The target was a TPR repeat-containing protein from Fontibacillus: MTREELIAQLDAWHEEDEFQQIVDEINLIPTSFIDDELAVHLGRALNNLGRYKEALKWFLKIDEEGRNNPLWHFRVGYAYYYLDQNEEAAQEFEIAHQMDPEDEDTLTFLEWSRNEAAAQPEDN

The starting nanobody, numbered sequentially along its chain, was: QVQLVESGGGLVQTGGSLRLSCAASGRTYGIGLIGWFRQAPGKEREFVSSIEWKKGPTFYANSVKGRFTISRDNAKNTVYLQMNSLKAEDTAVYYCAAIKEFFSKYYNPDAYTYWGQGTQVTVSS

Predicted complex (target, then binder):
């Protein structure tokens, strides 16, 4: 399977909500060969499966060039939000919103993250 | 792959209360928002209320704010709509619906993937 064929298959599985197949396929690749593009595919699939801590580990391996992307900030914020790390989520959604002000879903999650953070005891 | 089943509809007098239930089954971890639409005879379906499945933020149509309350029971995979101070204008078939993503489109029935079969609510004078 060529690299192009692999990426097309990963995209097709994502469109069909076959997230576990994405994880299984990428896990056949030695970890040292999983580049930032594959890390995005893997982290996104893990988020969709509710495996948020694992998704964060992969997203946080992505370099600064790959982080200059509203989708990276949204996906990291998404994982933080469902882990109840609401201040971290709000910070990431704020950046995603600044980079892509038209995305209404980012605004929704930003509002939710801020509301949850305001409701939580900050000092314990 | 999510199935939604409504219950709790019926006939009630103006000013009364009614509680609708929506039981979800199947791949329920894939639900993002779940909630209610209603359709009166000769009218389009309109948004009533929804709740985010995992953490519980809520949305309400302006026409029901202060009168209707949406809640969830995660142990039963069930969403409730408590309807108080009912008016004749609330008469409709109430549909449970769920959306996996695109939460900013919570008000738009076309964004929802899963639908129940509906339960009739009739409010009489």
């Amino acid at each position: 399977m060529t690299r192009e064929e692999l990426i097309a298959q990963l995209d097709a599985w994502h469109e069909e909500d076959e997230f576990q197949q994405i994880v299984d396929e990428i896990n056949l690749i030695p970890t040292s060969f999983i580049d930032d593009e594959l890390a995005v595919h893997l982290g996104r699939a893990l988020n969709n499966l509710g495996r948020y801590k694992e998704a964060l580990k992969w997203f946080l391996k992505i370099d600064e060039e790959g982080r200059n992307n509203p989708l990276w900030h949204f996906r990291v914020g998404y994982a933080y939000y469902y882990l109840d790390q609401n201040e971290e989520a709000a910070q990431e959604f704020e950046i995603a919103h600044q980079m892509d002000p038209e995305d209404e879903d980012t605004l929704t999650f930003l509002e939710w993250s801020r509301n949850e953070a305001a409701a939580q005891p900050e000092d314990n | 792959q999510v199935q939604l089943v409504e219950s709790g509809g019926g006939l009630v007098q103006t000013g009364g209360s009614l509680r609708l239930s929506c039981a979800a089954s199947g791949r329920t971890y894939g639900i993002g928002l779940i909630g209610w639409f209603r359709q009166a005879p000769g009218k389009e379906r309109e948004f009533v209320s929804s709740i985010e499945w995992k953490k519980g933020p809520t949305f309400y149509a302006n026409s029901v704010k202060g009168r209707f309350t949406i809640s969830r029971d995660n142990a039963k995979n069930t969403v409730y709509l408590q309807m108080n101070s009912l008016k004749a204008e609330d008469t409709a078939v109430y549909y449970c619906a769920a959306i996996k993503e695109f939460f900013s489109k919570y008000y738009n029935p076309d964004a929802y993937t899963y639908w129940g079969q509906g339960t009739q609510v009739t409010v009489s004078s």

All structures and binding effects here are computed predictions, not measurements.

Together, K100H and F103M weakened predicted binding. In the binder's CDR3, K100 had formed a salt bridge with target D17, while F103 had rested against target F109 and W112. The variant could not be placed reliably. Histidine is shorter than lysine and mostly neutral, and methionine has no ring, so either could have fitted less well. The starting design remained the incumbent.

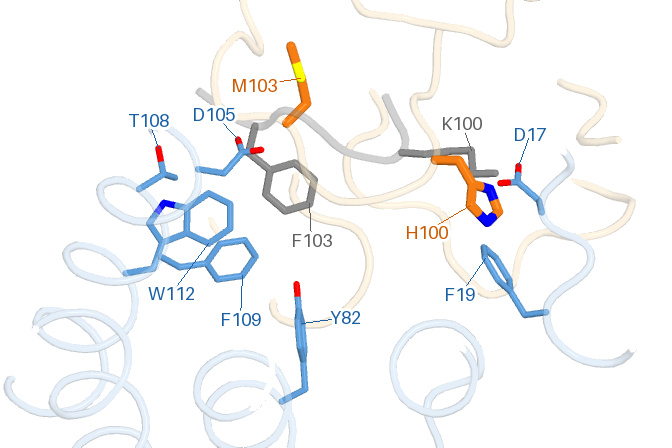
F103M and K100H near target D17, F109 and W112, with old side chains gray, new ones orange and target residues blue. Dashes in these pictures mark polar contacts in a single prediction; the description keeps to bonds found in a majority of the models.

Under P57I and I99S, predicted affinity went down sharply. The binder's P57, in CDR2, had leaned on target W112, whereas I99, in CDR3, had no consistent target contact. No dependable pose emerged. Losing proline's rigidity or isoleucine's hydrophobic bulk may have unsettled the loops.

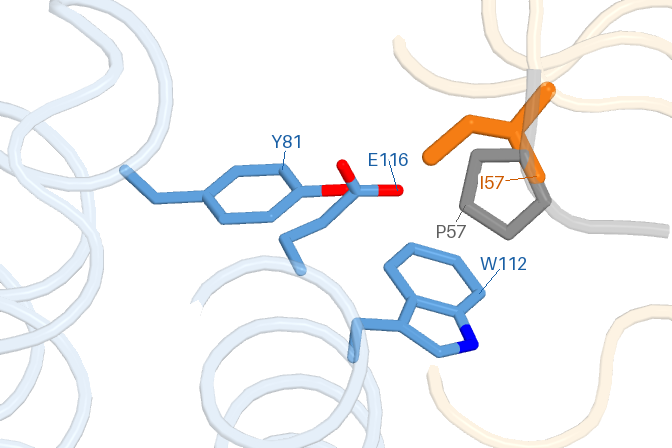
P57I beside target Y81, W112 and E116.

Swapping in Y29F and K55E left a much weaker predicted binder, of uncertain placement. The binder's Y29, in CDR1, had only grazed target N48 and L49. Its K55, in CDR2, had lain against target Y81 and Y82, hydrogen-bonded to N86 and the Y81 backbone, and paired with D84. Glutamate would probably repel that aspartate, although the effect was not separable from Y29F.

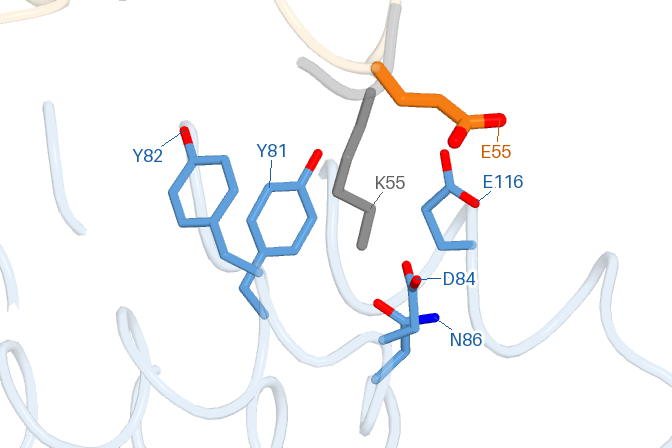
K55E, laid onto the earlier pose, near target Y81, D84 and N86.

For the E101Y and F103P variant, the modelled interface bound better. In CDR3, E101 had lacked a steady partner, whereas tyrosine hydrogen-bonded to target D17. Proline, which has no backbone NH, gave up F103's backbone hydrogen bond to target D105 but nestled against D105, T108, F109 and W112. Removing an acid near an acidic surface may have helped, as may stiffening the loop. This variant became the incumbent.

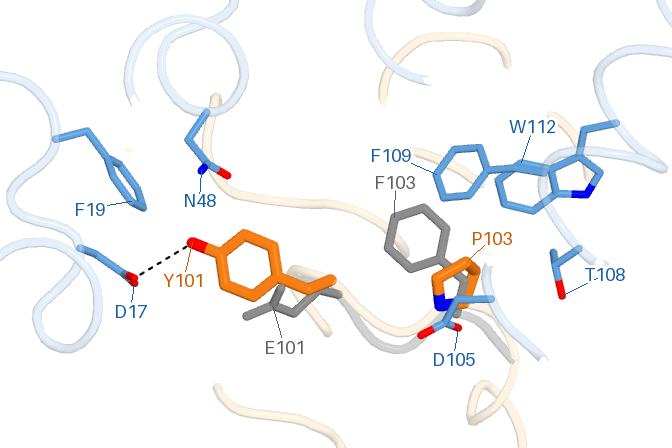
F103P and E101Y with target D17, D105, F109 and W112.

E52Q with K100N was predicted to weaken binding greatly, and gave no reliable pose. The binder's E52, in CDR2, had hydrogen-bonded to target Y82 and touched both Y82 and W112. Glutamine kept roughly that shape without the charge, while the short, neutral asparagine could not reproduce K100's salt bridge to target D17. Either lost charge might have mattered.

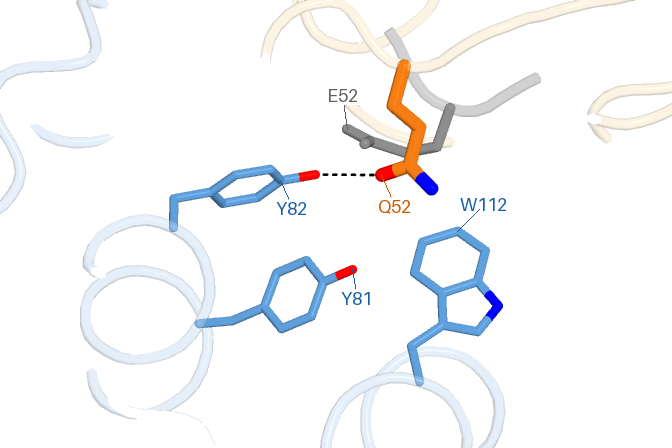
E52Q among target Y81, Y82 and W112.

The P103L and Y114Q variant, modelled with the target, appeared to be a weaker binder. Leucine regained the backbone hydrogen bond to target D105 but kept only W112 of proline's packing partners. The binder also lost the faint contact of CDR3's Y114 with target D17, and that of its L33 with target W112. The recovered bond apparently did not make up for the poorer fit.

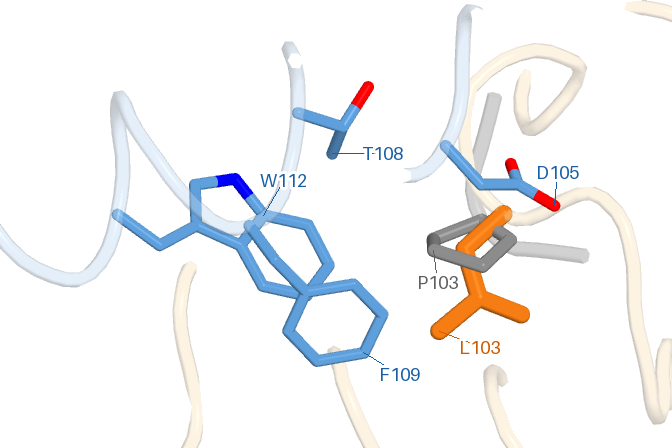
P103L against target D105, T108, F109 and W112.

P57H and Y101E greatly weakened predicted binding. Histidine still lay against target W112, but restoring glutamate at binder position 101 traded the hydrogen bond to target D17 for glancing contacts with H14, N48 and Y78. Other contacts shifted too: binder K55 gained a salt bridge to target E116 and lost its bond to N86. The pair seemed to disturb the wider interface.

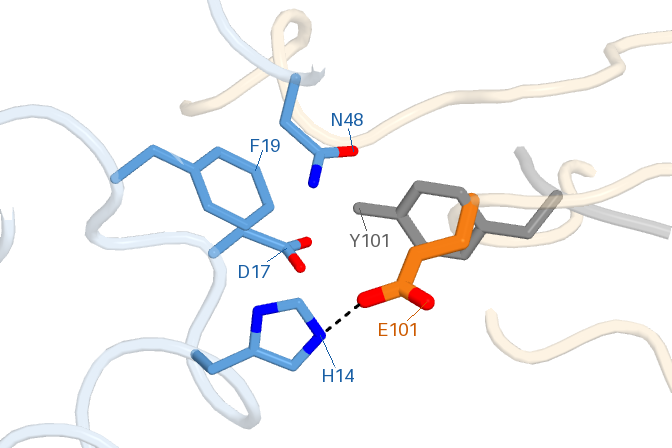
Y101E near target H14, D17, F19 and N48.

Under Y29H and S104R, computed affinity fell steeply, and the pose became uncertain. In the incumbent, Y29 touched target L49, while S104, in CDR3, sat against target E104 and D105, bonding to D105 through both backbone and side chain. Arginine would complement those acids in charge, but may have been too large for the site. Histidine may also have been a poorer partner for the leucine.

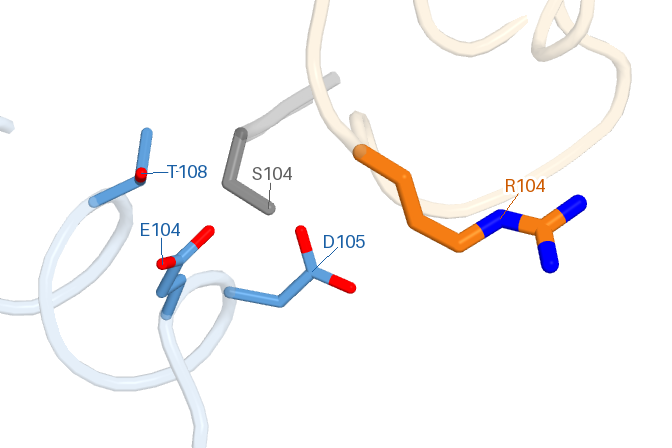
S104R, laid onto the earlier pose, beside target E104, D105 and T108.

Swapping in K54V and K55Y left the nanobody a far weaker predicted binder, with no trustworthy placement. Both CDR2 lysines had rested on target Y82, and K55 had also reached D84, N86 and E116. Lysine can lay its carbon chain along a ring while presenting a charge to acids beyond it. Neither replacement could do both, which plausibly explained the loss.

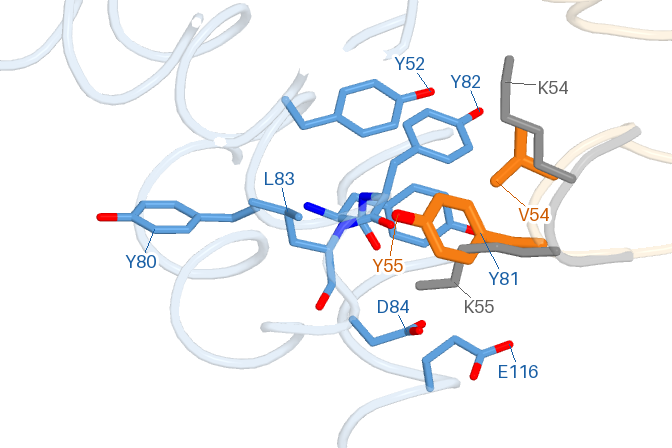
K55Y and K54V, laid onto the earlier pose, near target Y81, Y82 and D84.

For the K55Y and P57W variant, the modelled interface bound far worse. Tyrosine again removed the charge that paired with target D84, and tryptophan put a bulky side chain where compact proline had met target W112. Crowding was possible, but there was no reliable pose to confirm it.

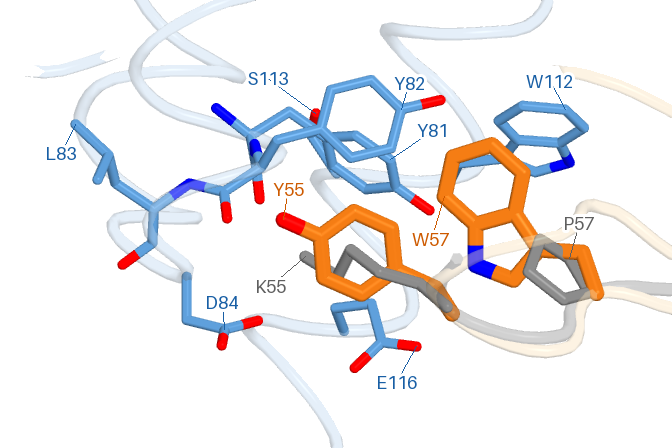
K55Y and P57W, laid onto the earlier pose, near target Y81, D84 and W112.

G30L with F59R was predicted to strengthen binding. In CDR1, glycine had made no lasting contact, whereas leucine reached target D17 and F19, and the binder's neighbouring Y29 now met F19 too. In CDR2, arginine exchanged phenylalanine's contact with target W112 for a salt bridge to E111. Added packing, better charge matching or both could have been responsible. This variant became the incumbent.

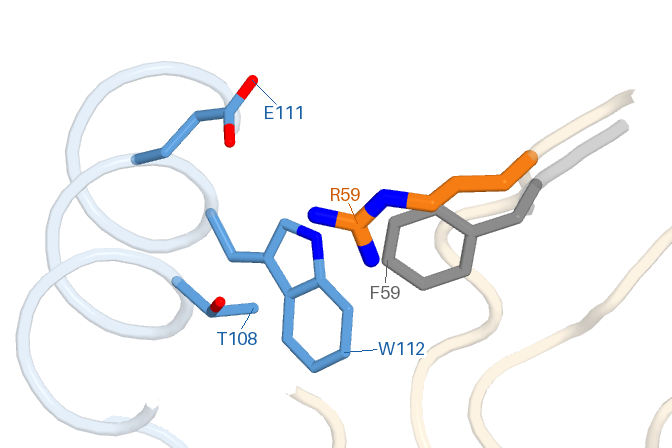
F59R beside target T108, E111 and W112.

Modelled in complex, the Y29K and F102I variant looked much weaker and had no well-defined pose. The binder's Y29 had covered target F19 and L49, and its F102, in CDR3, had fitted against target F74, Y78 and D105. Each replacement took an aromatic ring from a largely hydrophobic patch, where charged lysine or smaller, branched isoleucine probably packed less well.

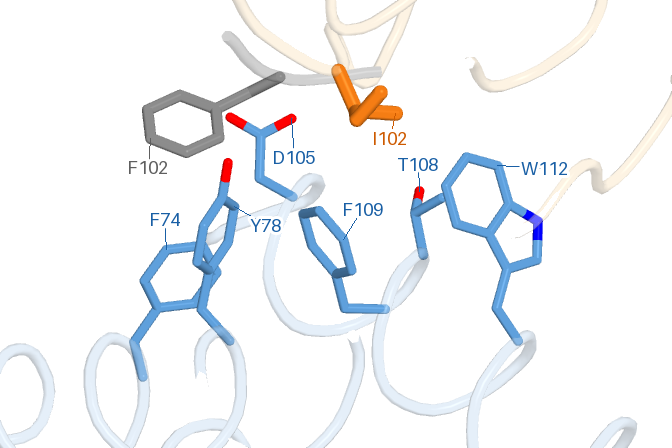
F102I, laid onto the earlier pose, near target F74, Y78 and D105.

E52L and F102Y weakened predicted binding. Leucine lay against target Y81, Y82 and W112 but could not keep glutamate's hydrogen bond to Y82. Tyrosine retained phenylalanine's partners. Elsewhere, binder K55 gained a salt bridge to target E116, and binder P103 parted from target T108. The missing hydrogen bond was a plausible cost, though the added hydroxyl could also have been unwelcome.

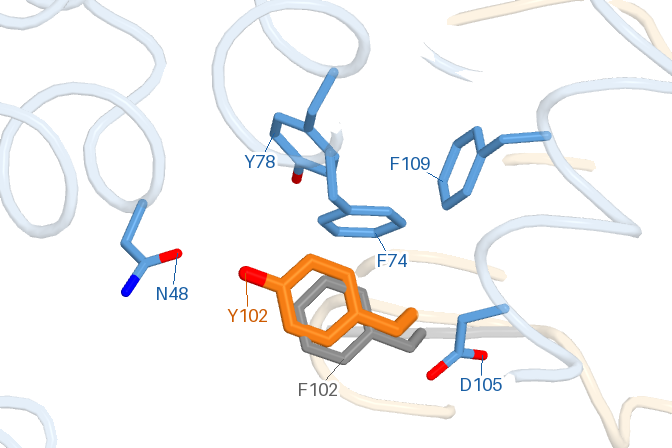
F102Y among target F74, Y78, D105 and F109.

Under Y29G and E52D, predicted affinity dropped sharply. Aspartate kept glutamate's contacts and added a hydrogen bond to target Y81. Glycine, however, abandoned target F19 and L49, and the binder's R27 and L30 both lost contacts with target D17. This suggested a loosening of CDR1, without ruling out a cost from the shorter acid.

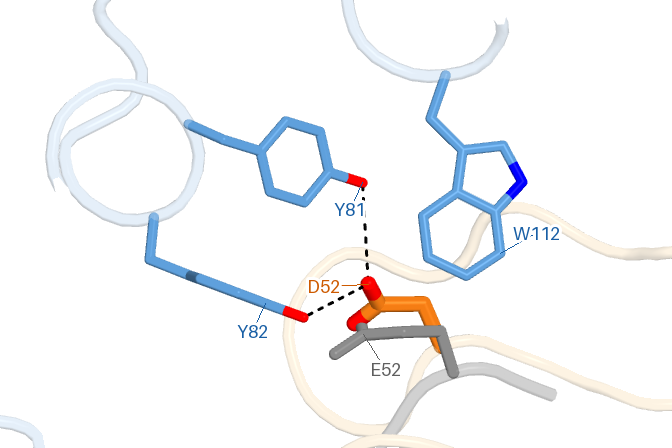
E52D beside target Y81, Y82 and W112.

Swapping in Y29R and R59V left a weaker predicted binder. Arginine merely brushed target L49, where tyrosine had covered F19 and L49, and valine forfeited the salt bridge to target E111. Binder K105 also lost its salt bridge to target E104, though they still touched. These losses seemingly outweighed a new contact between binder F102 and target F109.

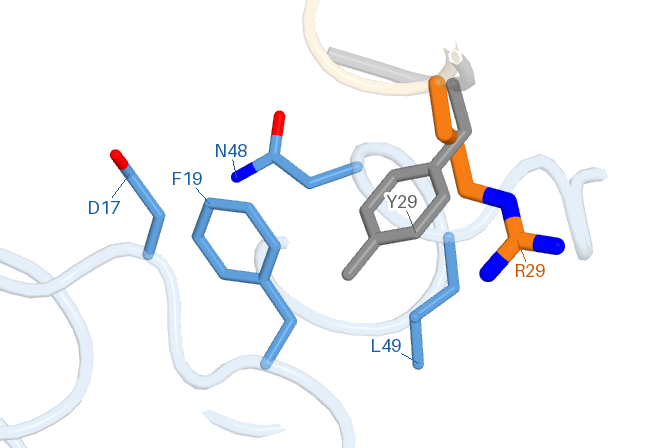
Y29R near target D17, F19, N48 and L49.

For the S104A and T113D variant, the modelled interface bound better. Alanine lost serine's side-chain hydrogen bond to target D105 but preserved the backbone bond and the fit against E104 and D105. Binder position 113, in CDR3, had no steady target contact before or after, and binder P103 lost touch with target T108. The contacts did not explain the gain. This variant became the incumbent.

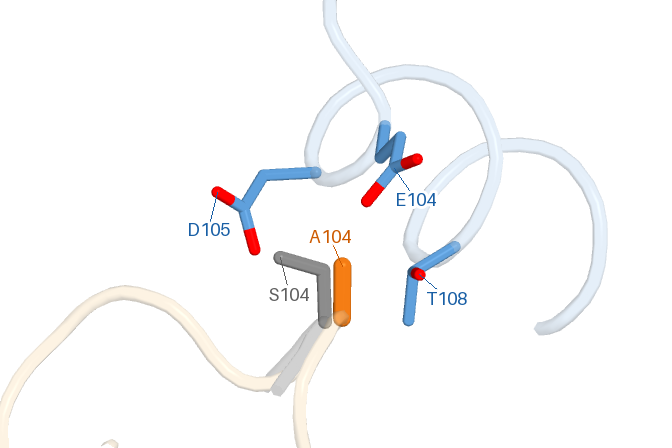
S104A beside target E104, D105 and T108.

The best design overall carried G30L, F59R, E101Y, F103P, S104A and T113D, and was predicted, with a confidently modelled interface, to bind far better than the start: QVQLVESGGGLVQTGGSLRLSCAASGRTYLIGLIGWFRQAPGKEREFVSSIEWKKGPTRYANSVKGRFTISRDNAKNTVYLQMNSLKAEDTAVYYCAAIKYFPAKYYNPDAYDYWGQGTQVTVSS

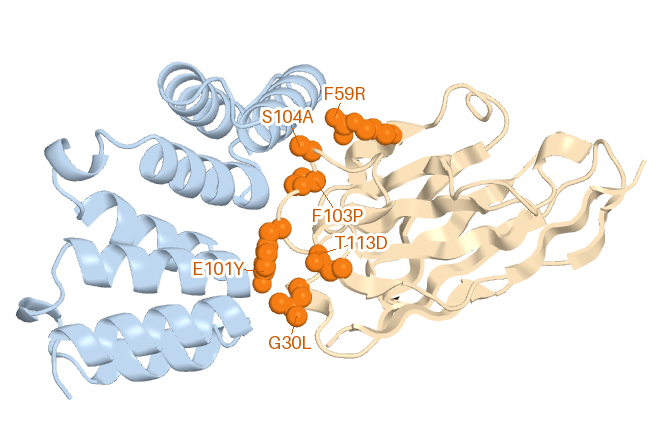
The final complex, with the target pale blue, the binder pale orange and side chains that differ from the start as orange spheres.

The predictions favored a binder that covered the target's aromatic residues and met the surrounding acids with positive charges. Because replacements came in pairs, preferences at single positions remained inferences. The salt bridges ran from binder R27 to target E18, K55 to D84, R59 to E111, K100 to D17 and K105 to E104.

Around target D17 and F19, the favored binder residues were tyrosines at 29 and 101 and leucine at 30. Target Y82 suited a hydrogen-bonding glutamate at binder position 52, with lysines at 54 and 55. Compact prolines at binder positions 57 and 103 suited target W112, while phenylalanine at 102 and a small residue at 104, with no need for a hydroxyl, suited target D105. The predictions argued against removing the binder's positive charges at 55, 59 or 100, stripping the rings from 29 or 102, and putting bulky side chains at 57 or 104.